Biochemist: What surface of the target does the binder cover?

Structural biologist: An acidic, mostly helical face of a thioredoxin-like fold domain-containing protein from Coriobacteriia. The binder is a nanobody. All structures and binding outcomes here are computed, not measured.

Biochemist: We number each chain sequentially, without an antibody scheme.

The target is: MEIEYITRAGCPSCEAYRRAVIEPLSEEYPGRVRVHRAWDGFMERLNNAERITRVPMVVVTDGGREVMRLLEMPTLERLEDILEPA

The starting nanobody, our first template, is: QVQLQESGGGLVQAGSSLRLACAATGSDFRAYRYGWYRQAPGKQRGMVAIIFVKGTTTYADSVKGRFTISRDNAKNTVYLQMNSLKPEDTATYYCHAKRAPRPGNYSRAPQYWGQGTQVTVSS

Predicted complex (target, then binder):
Amino acid sequence: MEIEYITRAGCPSCEAYRRAVIEPLSEEYPGRVRVHRAWDGFMERLNNAERITRVPMVVVTDGGREVMRLLEMPTLERLEDILEPA
Amino acid sequence: QVQLQESGGGLVQAGSSLRLACAATGSDFRAYRYGWYRQAPGKQRGMVAIIFVKGTTTYADSVKGRFTISRDNAKNTVYLQMNSLKPEDTATYYCHAKRAPRPGNYSRAPQYWGQGTQVTVSS
């Protein structure tokens, strides 16, 4: 499973979350955490049945397929639970 | 096994500074990330600061600019420098260690907690 963070320019809270959670997570799980701008085409290629309704959001993928969306910004610990199943 | 022992807590007045220390024994100190968490009575335990294996740090918004986490690999010790203390910082402070994930093995990494040290900040 992998973490896809969808963000936008001009969003201080998005940048705060990226620095506090996404960046450290990316360092701990190399190659399993990515950042996308909302309008870069990633969401369209991934799941064309779902539109971006809010930014920021976290999308969980497995083998390039969307597994879930998290619109309320998850804690570092929640994302680690997703990446490290019991 | 990792054992964690906190020290440096106490009773201080608002505006004061304290330095907490967490001594780690039993395993390869450099293989772990460390954090400080705190819990006030009637509240859930919350993250205060984390220092990762590569030295990246993250902080709770309520302590940014006032608290600094650091690690000393030669002394197997993690520190929390707490400046400009407020009554809201009153809590039991816990040291936490988690082994860094290994490539190709993402099973739940071992985690360890200290017993805690009390910090009380009077107005």

Take T56H+R108N. The binder's Thr56, in CDR2, hydrogen-bonds to and rests against target Glu27. Its Arg108, in CDR3, salt-bridges Asp81 and bonds to the Glu84 backbone. Does this variant strengthen or weaken the complex?

Structural biologist: It is predicted to weaken it greatly, and no reliable pose emerges. Asparagine lacks arginine's charge and reach, and histidine may crowd Glu27, but either could be responsible.

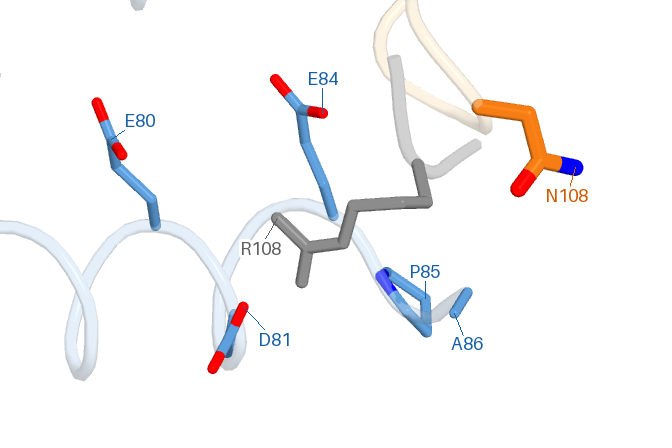
R108N near target Asp81 and Glu84, with the old side chain gray, the new one orange and target residues blue. Here and below, any dashes link polar atoms that lie close in one sampled model; the discussion ignores those that don't recur across predictions.

Biochemist: In CDR3, Lys98 pairs with target Glu80 and Glu84. Is binding worse or better with T56H+K98R?

Structural biologist: Much worse, most likely, with no credible placement. Arginine keeps the charge, so shape may matter, though the repeated T56H is also a suspect.

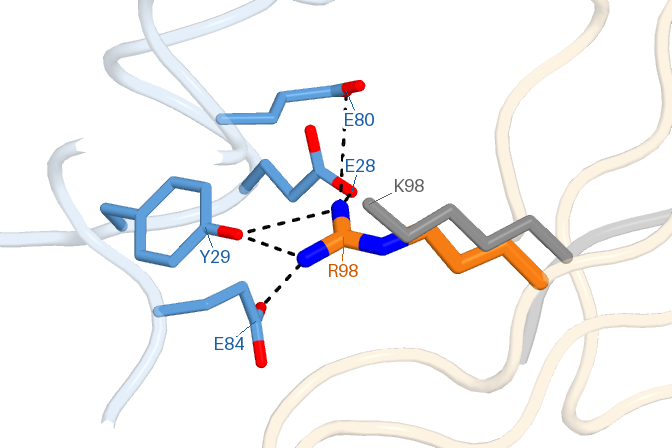
K98R near target Glu80 and Glu84.

Biochemist: Would F52M+S107R+R108T make the binder better? Phe52 in CDR2 lies against target Pro24, Glu28 and Leu76, Ser107 in CDR3 grazes Glu84 and Pro85, and Arg108 holds Asp81.

Structural biologist: Probably not; the prediction is worse, and the pose is uncertain. An arginine at 107 may not substitute for the one at 108, but no swap is isolated.

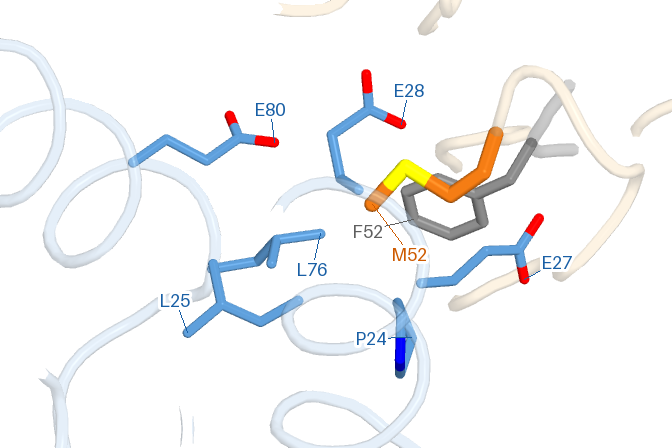
F52M near target Pro24, Glu28 and Leu76.

Biochemist: Within CDR3, Ala100 has no steady contact, Ser107 has only its light touch, and the Ala109 backbone bonds to target Glu84. Does A100F+S107G+A109P enhance binding?

Structural biologist: No, predicted binding is about the same, so the template stays. Phe100 meets Glu28, Gly107 makes no lasting contact, and Pro109, lacking an amide hydrogen, just leans on Glu84. The binder's Tyr106 also leaves target Tyr29. Gains and losses may cancel.

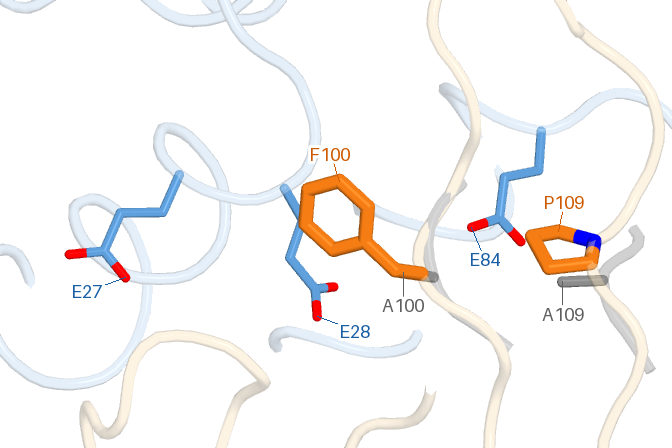
A109P and A100F near target Glu28 and Glu84.

Biochemist: Arg33 in CDR1 salt-bridges target Glu80, while Thr58 in CDR2 sits against Ala20 and bonds to its backbone. Does R33K+T58R strengthen the complex or weaken it?

Structural biologist: It is expected to weaken it sharply, with no dependable pose. Lysine may fall short of Glu80, or arginine may be too large beside Ala20.

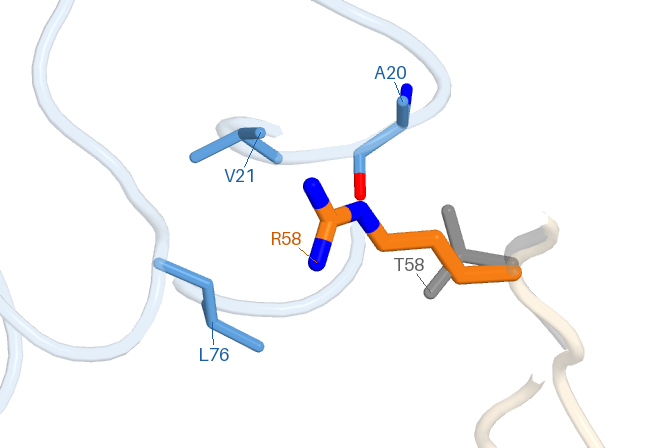
T58R near target Ala20 and Val21, with the variant laid onto the template's pose.

Biochemist: Ile50 in CDR2 only brushes target Leu76. Is binding worse or better with I50Y?

Structural biologist: Worse, by the prediction, and the placement is unclear. There may be too little room for an aromatic ring.

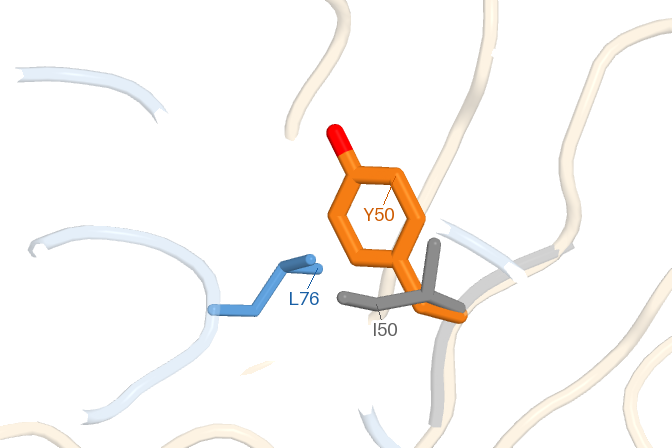
I50Y near target Leu76, with the variant overlaid on the template's pose.

Biochemist: Would T56D, at the threonine that bonds to target Glu27, improve the binder?

Structural biologist: Probably not; it looks far worse in the model, with no settled pose. Aspartate would face another carboxylate. Since both histidine variants also suffer, a small neutral hydroxyl seems to suit this spot.

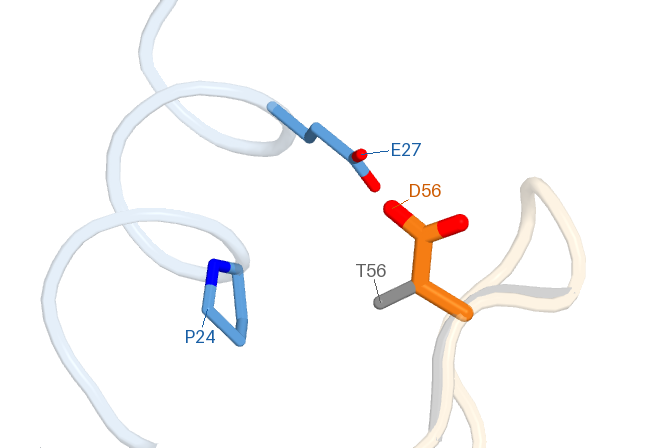
T56D near target Pro24 and Glu27, with the variant overlaid on the template's pose.

Biochemist: Does R33G+Y106N+R108K enhance binding? The arginines pair with target Glu80 and Asp81, and Tyr106 in CDR3 rests on Tyr29 and Arg32.

Structural biologist: No, predicted binding drops, and the pose cannot be trusted. Glycine cannot form a salt bridge, and lysine offers fewer hydrogen bonds than arginine, though the blame cannot be divided.

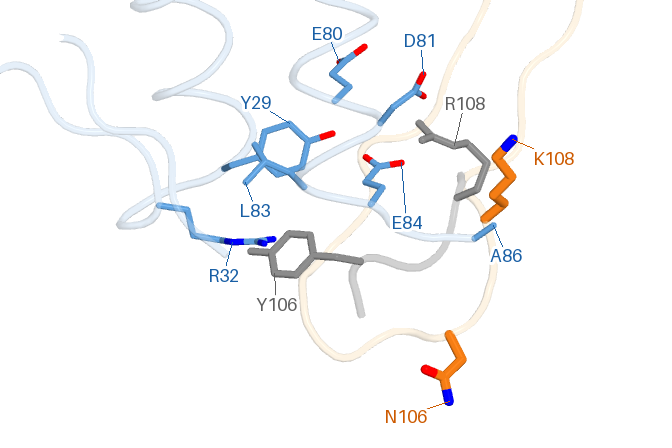
Y106N and R108K near target Tyr29, Arg32 and Asp81, with the variant overlaid on the template's pose.

Biochemist: Does Y106I alone, replacing that ring against Tyr29 and Arg32, strengthen or weaken the complex?

Structural biologist: It strengthens it in the prediction, and becomes the template. Ile106 merely skims target Pro85, but the binder's Arg108 now lies against Glu84 and bonds to the Pro85 backbone. Removing the ring may let the loop settle differently.

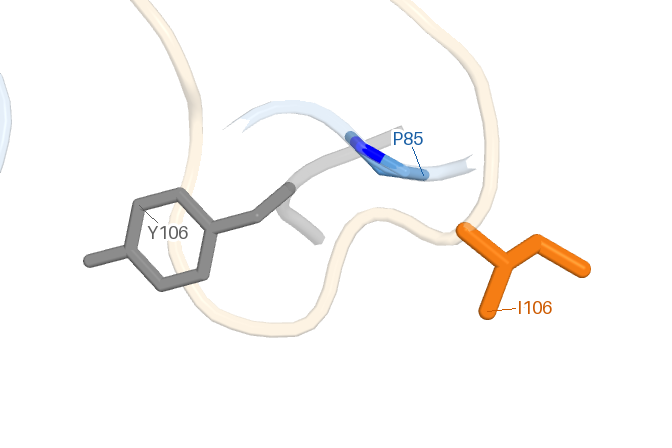
Y106I near target Pro85, with the old binder laid onto the new pose.

Biochemist: Pro101 in CDR3 nestles against target Glu28 and Tyr29. Is binding worse or better with P101K?

Structural biologist: Far worse, most likely, with no convincing pose. Positive charge is evidently not enough on this acidic face; proline probably supplies both a snug fit and loop rigidity.

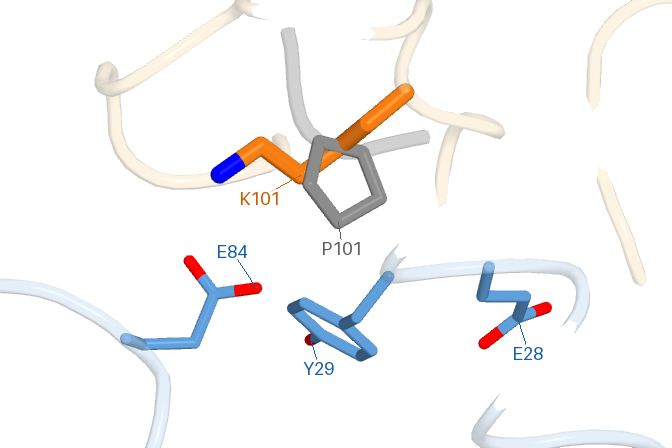
P101K near target Glu28 and Tyr29.

Biochemist: Would F52M+A109R make the binder better? Phe52 covers target Pro24, Glu28 and Leu76, and Ala109 has its backbone bond to Glu84.

Structural biologist: Probably, yes; predicted binding improves, and this becomes the template. Met52 keeps Pro24 and Glu28. Arg109 retains the backbone bond, lies along Glu84, salt-bridges Glu28 and Glu80, and hydrogen-bonds to Tyr29. The binder's Lys98 gives up a bond to Tyr29 but pairs with Asp81, and Arg108 pairs with Glu84. Arg109 is the plausible driver, although it is not tested alone.

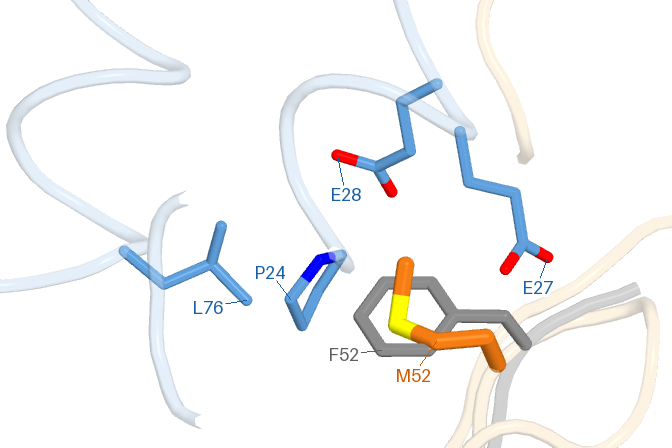
F52M near target Pro24, Glu28 and Leu76.

Biochemist: Lys54 in CDR2 touches target Glu27 and bonds to it through its own backbone, while Pro101 meets Glu28 and Tyr29. Does K54V+P101A enhance binding?

Structural biologist: No, the model has it falling steeply, without a reliable pose. That fits a need for proline at 101, but losing a positive charge near Glu27 could contribute.

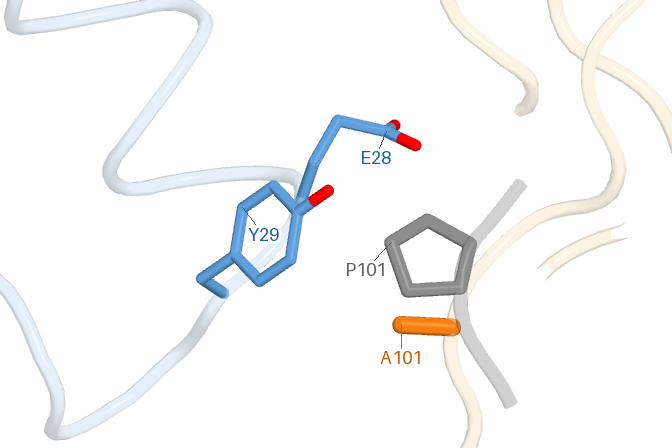
P101A near target Glu28 and Tyr29.

Biochemist: Arg33 now pairs with target Glu28 and Glu80, Met52 covers Pro24 and Glu28, and Arg108 engages Asp81, Glu84 and Pro85. Does R33Y+M52V+R108M strengthen or weaken the complex?

Structural biologist: It is predicted to weaken it badly, leaving the placement unresolved. Neutral residues cannot replace those salt bridges, and valine may be too short for Pro24.

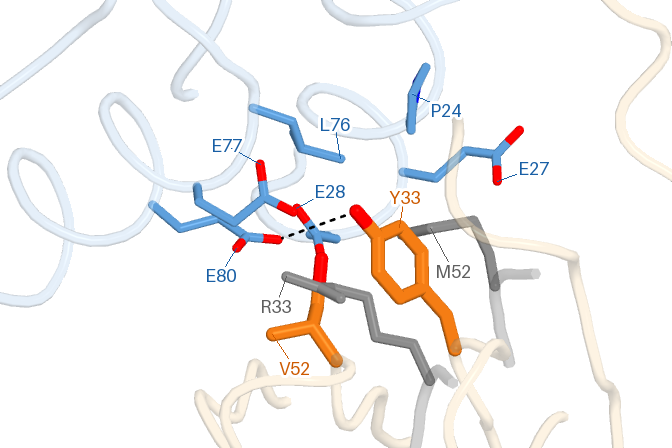
R33Y and M52V near target Pro24, Glu28 and Glu80.

Biochemist: In CDR3, Ala100 has no steady partner, and Asn105 and Ser107 just graze target Pro85. Is binding worse or better with A100S+N105D+S107Q?

Structural biologist: Better, the prediction says, and all three swaps join the template. The contacts don't explain it: the new residues stay just as peripheral, and the binder's Lys98 loses its bridge to Asp81.

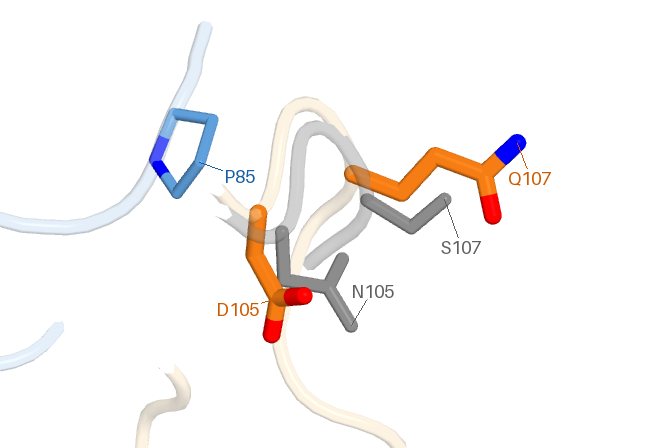
N105D and S107Q near target Pro85.

Biochemist: Would K98R+I106Y improve the binder? Lys98 pairs with target Glu80 and Glu84, and Ile106 skims Pro85.

Structural biologist: Probably not; computed binding is far worse. Arg98 keeps Glu80 but trades Glu84 for Asp81, and Tyr106 only skims Pro85. The binder's Thr56 gains contact with Pro24, while Arg108 loses its Asp81 bridge and Pro85 bond. Arg98 may compete for Asp81, or the restored ring may disturb the loop.

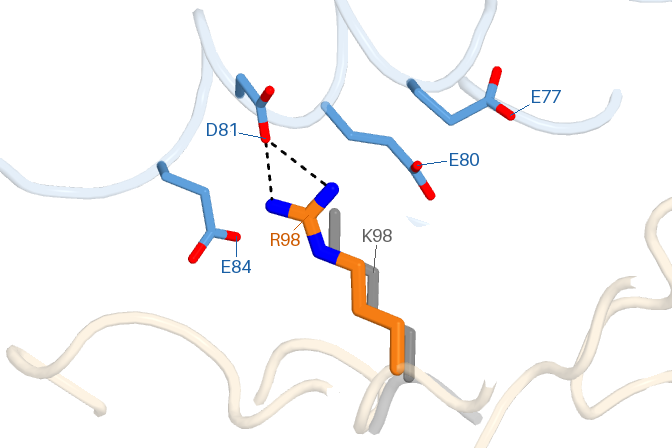
K98R near target Glu80, Asp81 and Glu84.

Biochemist: Gln107 brushes target Pro85, and Arg109 engages Glu28, Tyr29, Glu80 and Glu84. Does Q107G+R109A enhance binding?

Structural biologist: No, it is expected to reduce it greatly. Gly107 still brushes Pro85, but Ala109 keeps only the backbone bond to Glu84. The binder's Lys98 shifts from Glu80 to Glu28 and Tyr29. This supports a central role for Arg109, though glycine may also loosen the loop.

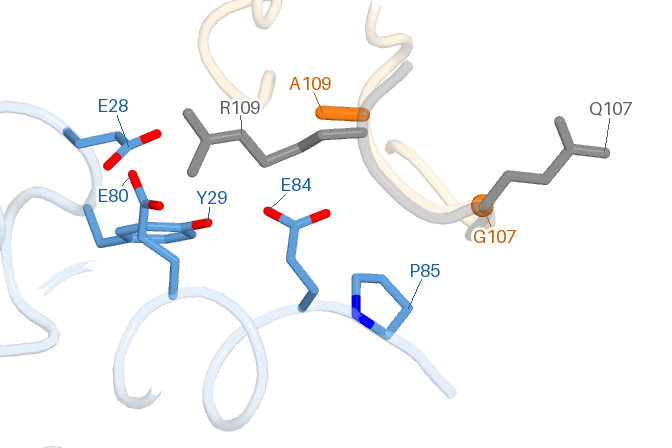
R109A and Q107G near target Glu28, Glu80, Glu84 and Pro85.

Biochemist: Ile106 has just that faint contact with target Pro85. Does I106N strengthen or weaken the complex?

Structural biologist: Neither, as modelled, so the template stays. Asn106 touches Pro85 just as lightly. The earlier gain here probably comes from removing tyrosine rather than adding isoleucine.

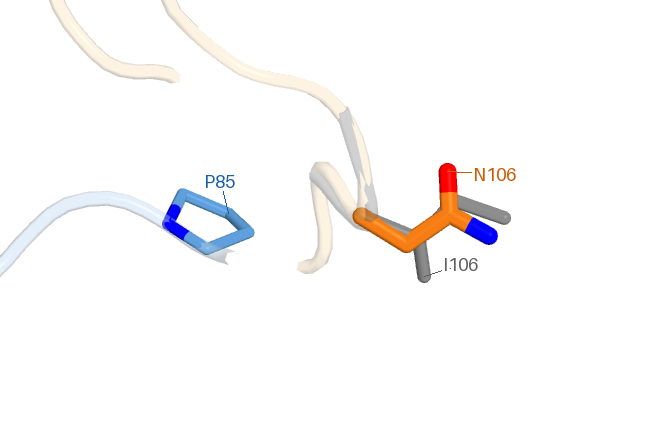
I106N near target Pro85.

Biochemist: Which design is best overall?

Structural biologist: The one carrying F52M+A100S+N105D+Y106I+S107Q+A109R. It is predicted to bind far better than the start, with moderate confidence in its interface.

Its sequence is: QVQLQESGGGLVQAGSSLRLACAATGSDFRAYRYGWYRQAPGKQRGMVAIIMVKGTTTYADSVKGRFTISRDNAKNTVYLQMNSLKPEDTATYYCHAKRSPRPGDIQRRPQYWGQGTQVTVSS

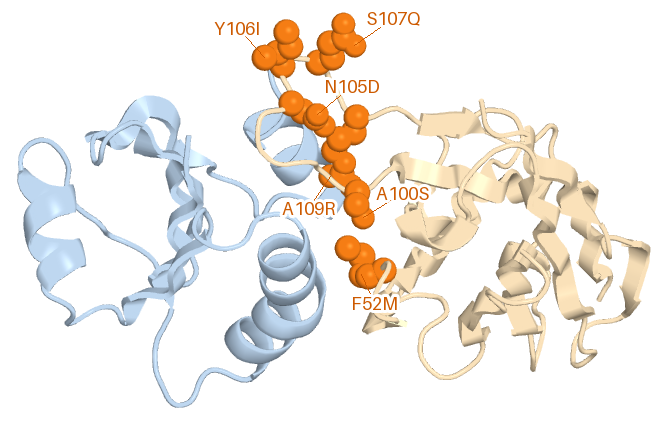
The final complex, with the target pale blue, the binder pale orange and side chains that differ from the start as orange spheres.

Biochemist: What does this target want from a binder?

Structural biologist: The predictions favor precisely placed positive charges: binder Arg33 and Arg109 toward target Glu28 and Glu80, Lys98 toward Glu80 and Glu84, and Arg108 toward Asp81. Much of that evidence comes from combined swaps. Around them, the models keep the hydroxyls of Thr56 at Glu27, Thr58 at Ala20 and framework Tyr37 at Glu77, with nonpolar Met52 over Pro24 and rigid Pro101 against Glu28 and Tyr29. Position 106 accepts isoleucine or asparagine. The predictions argue against tyrosine at 50 or 106, an acid at 56, replacing Pro101, and assuming that lysine and arginine are interchangeable.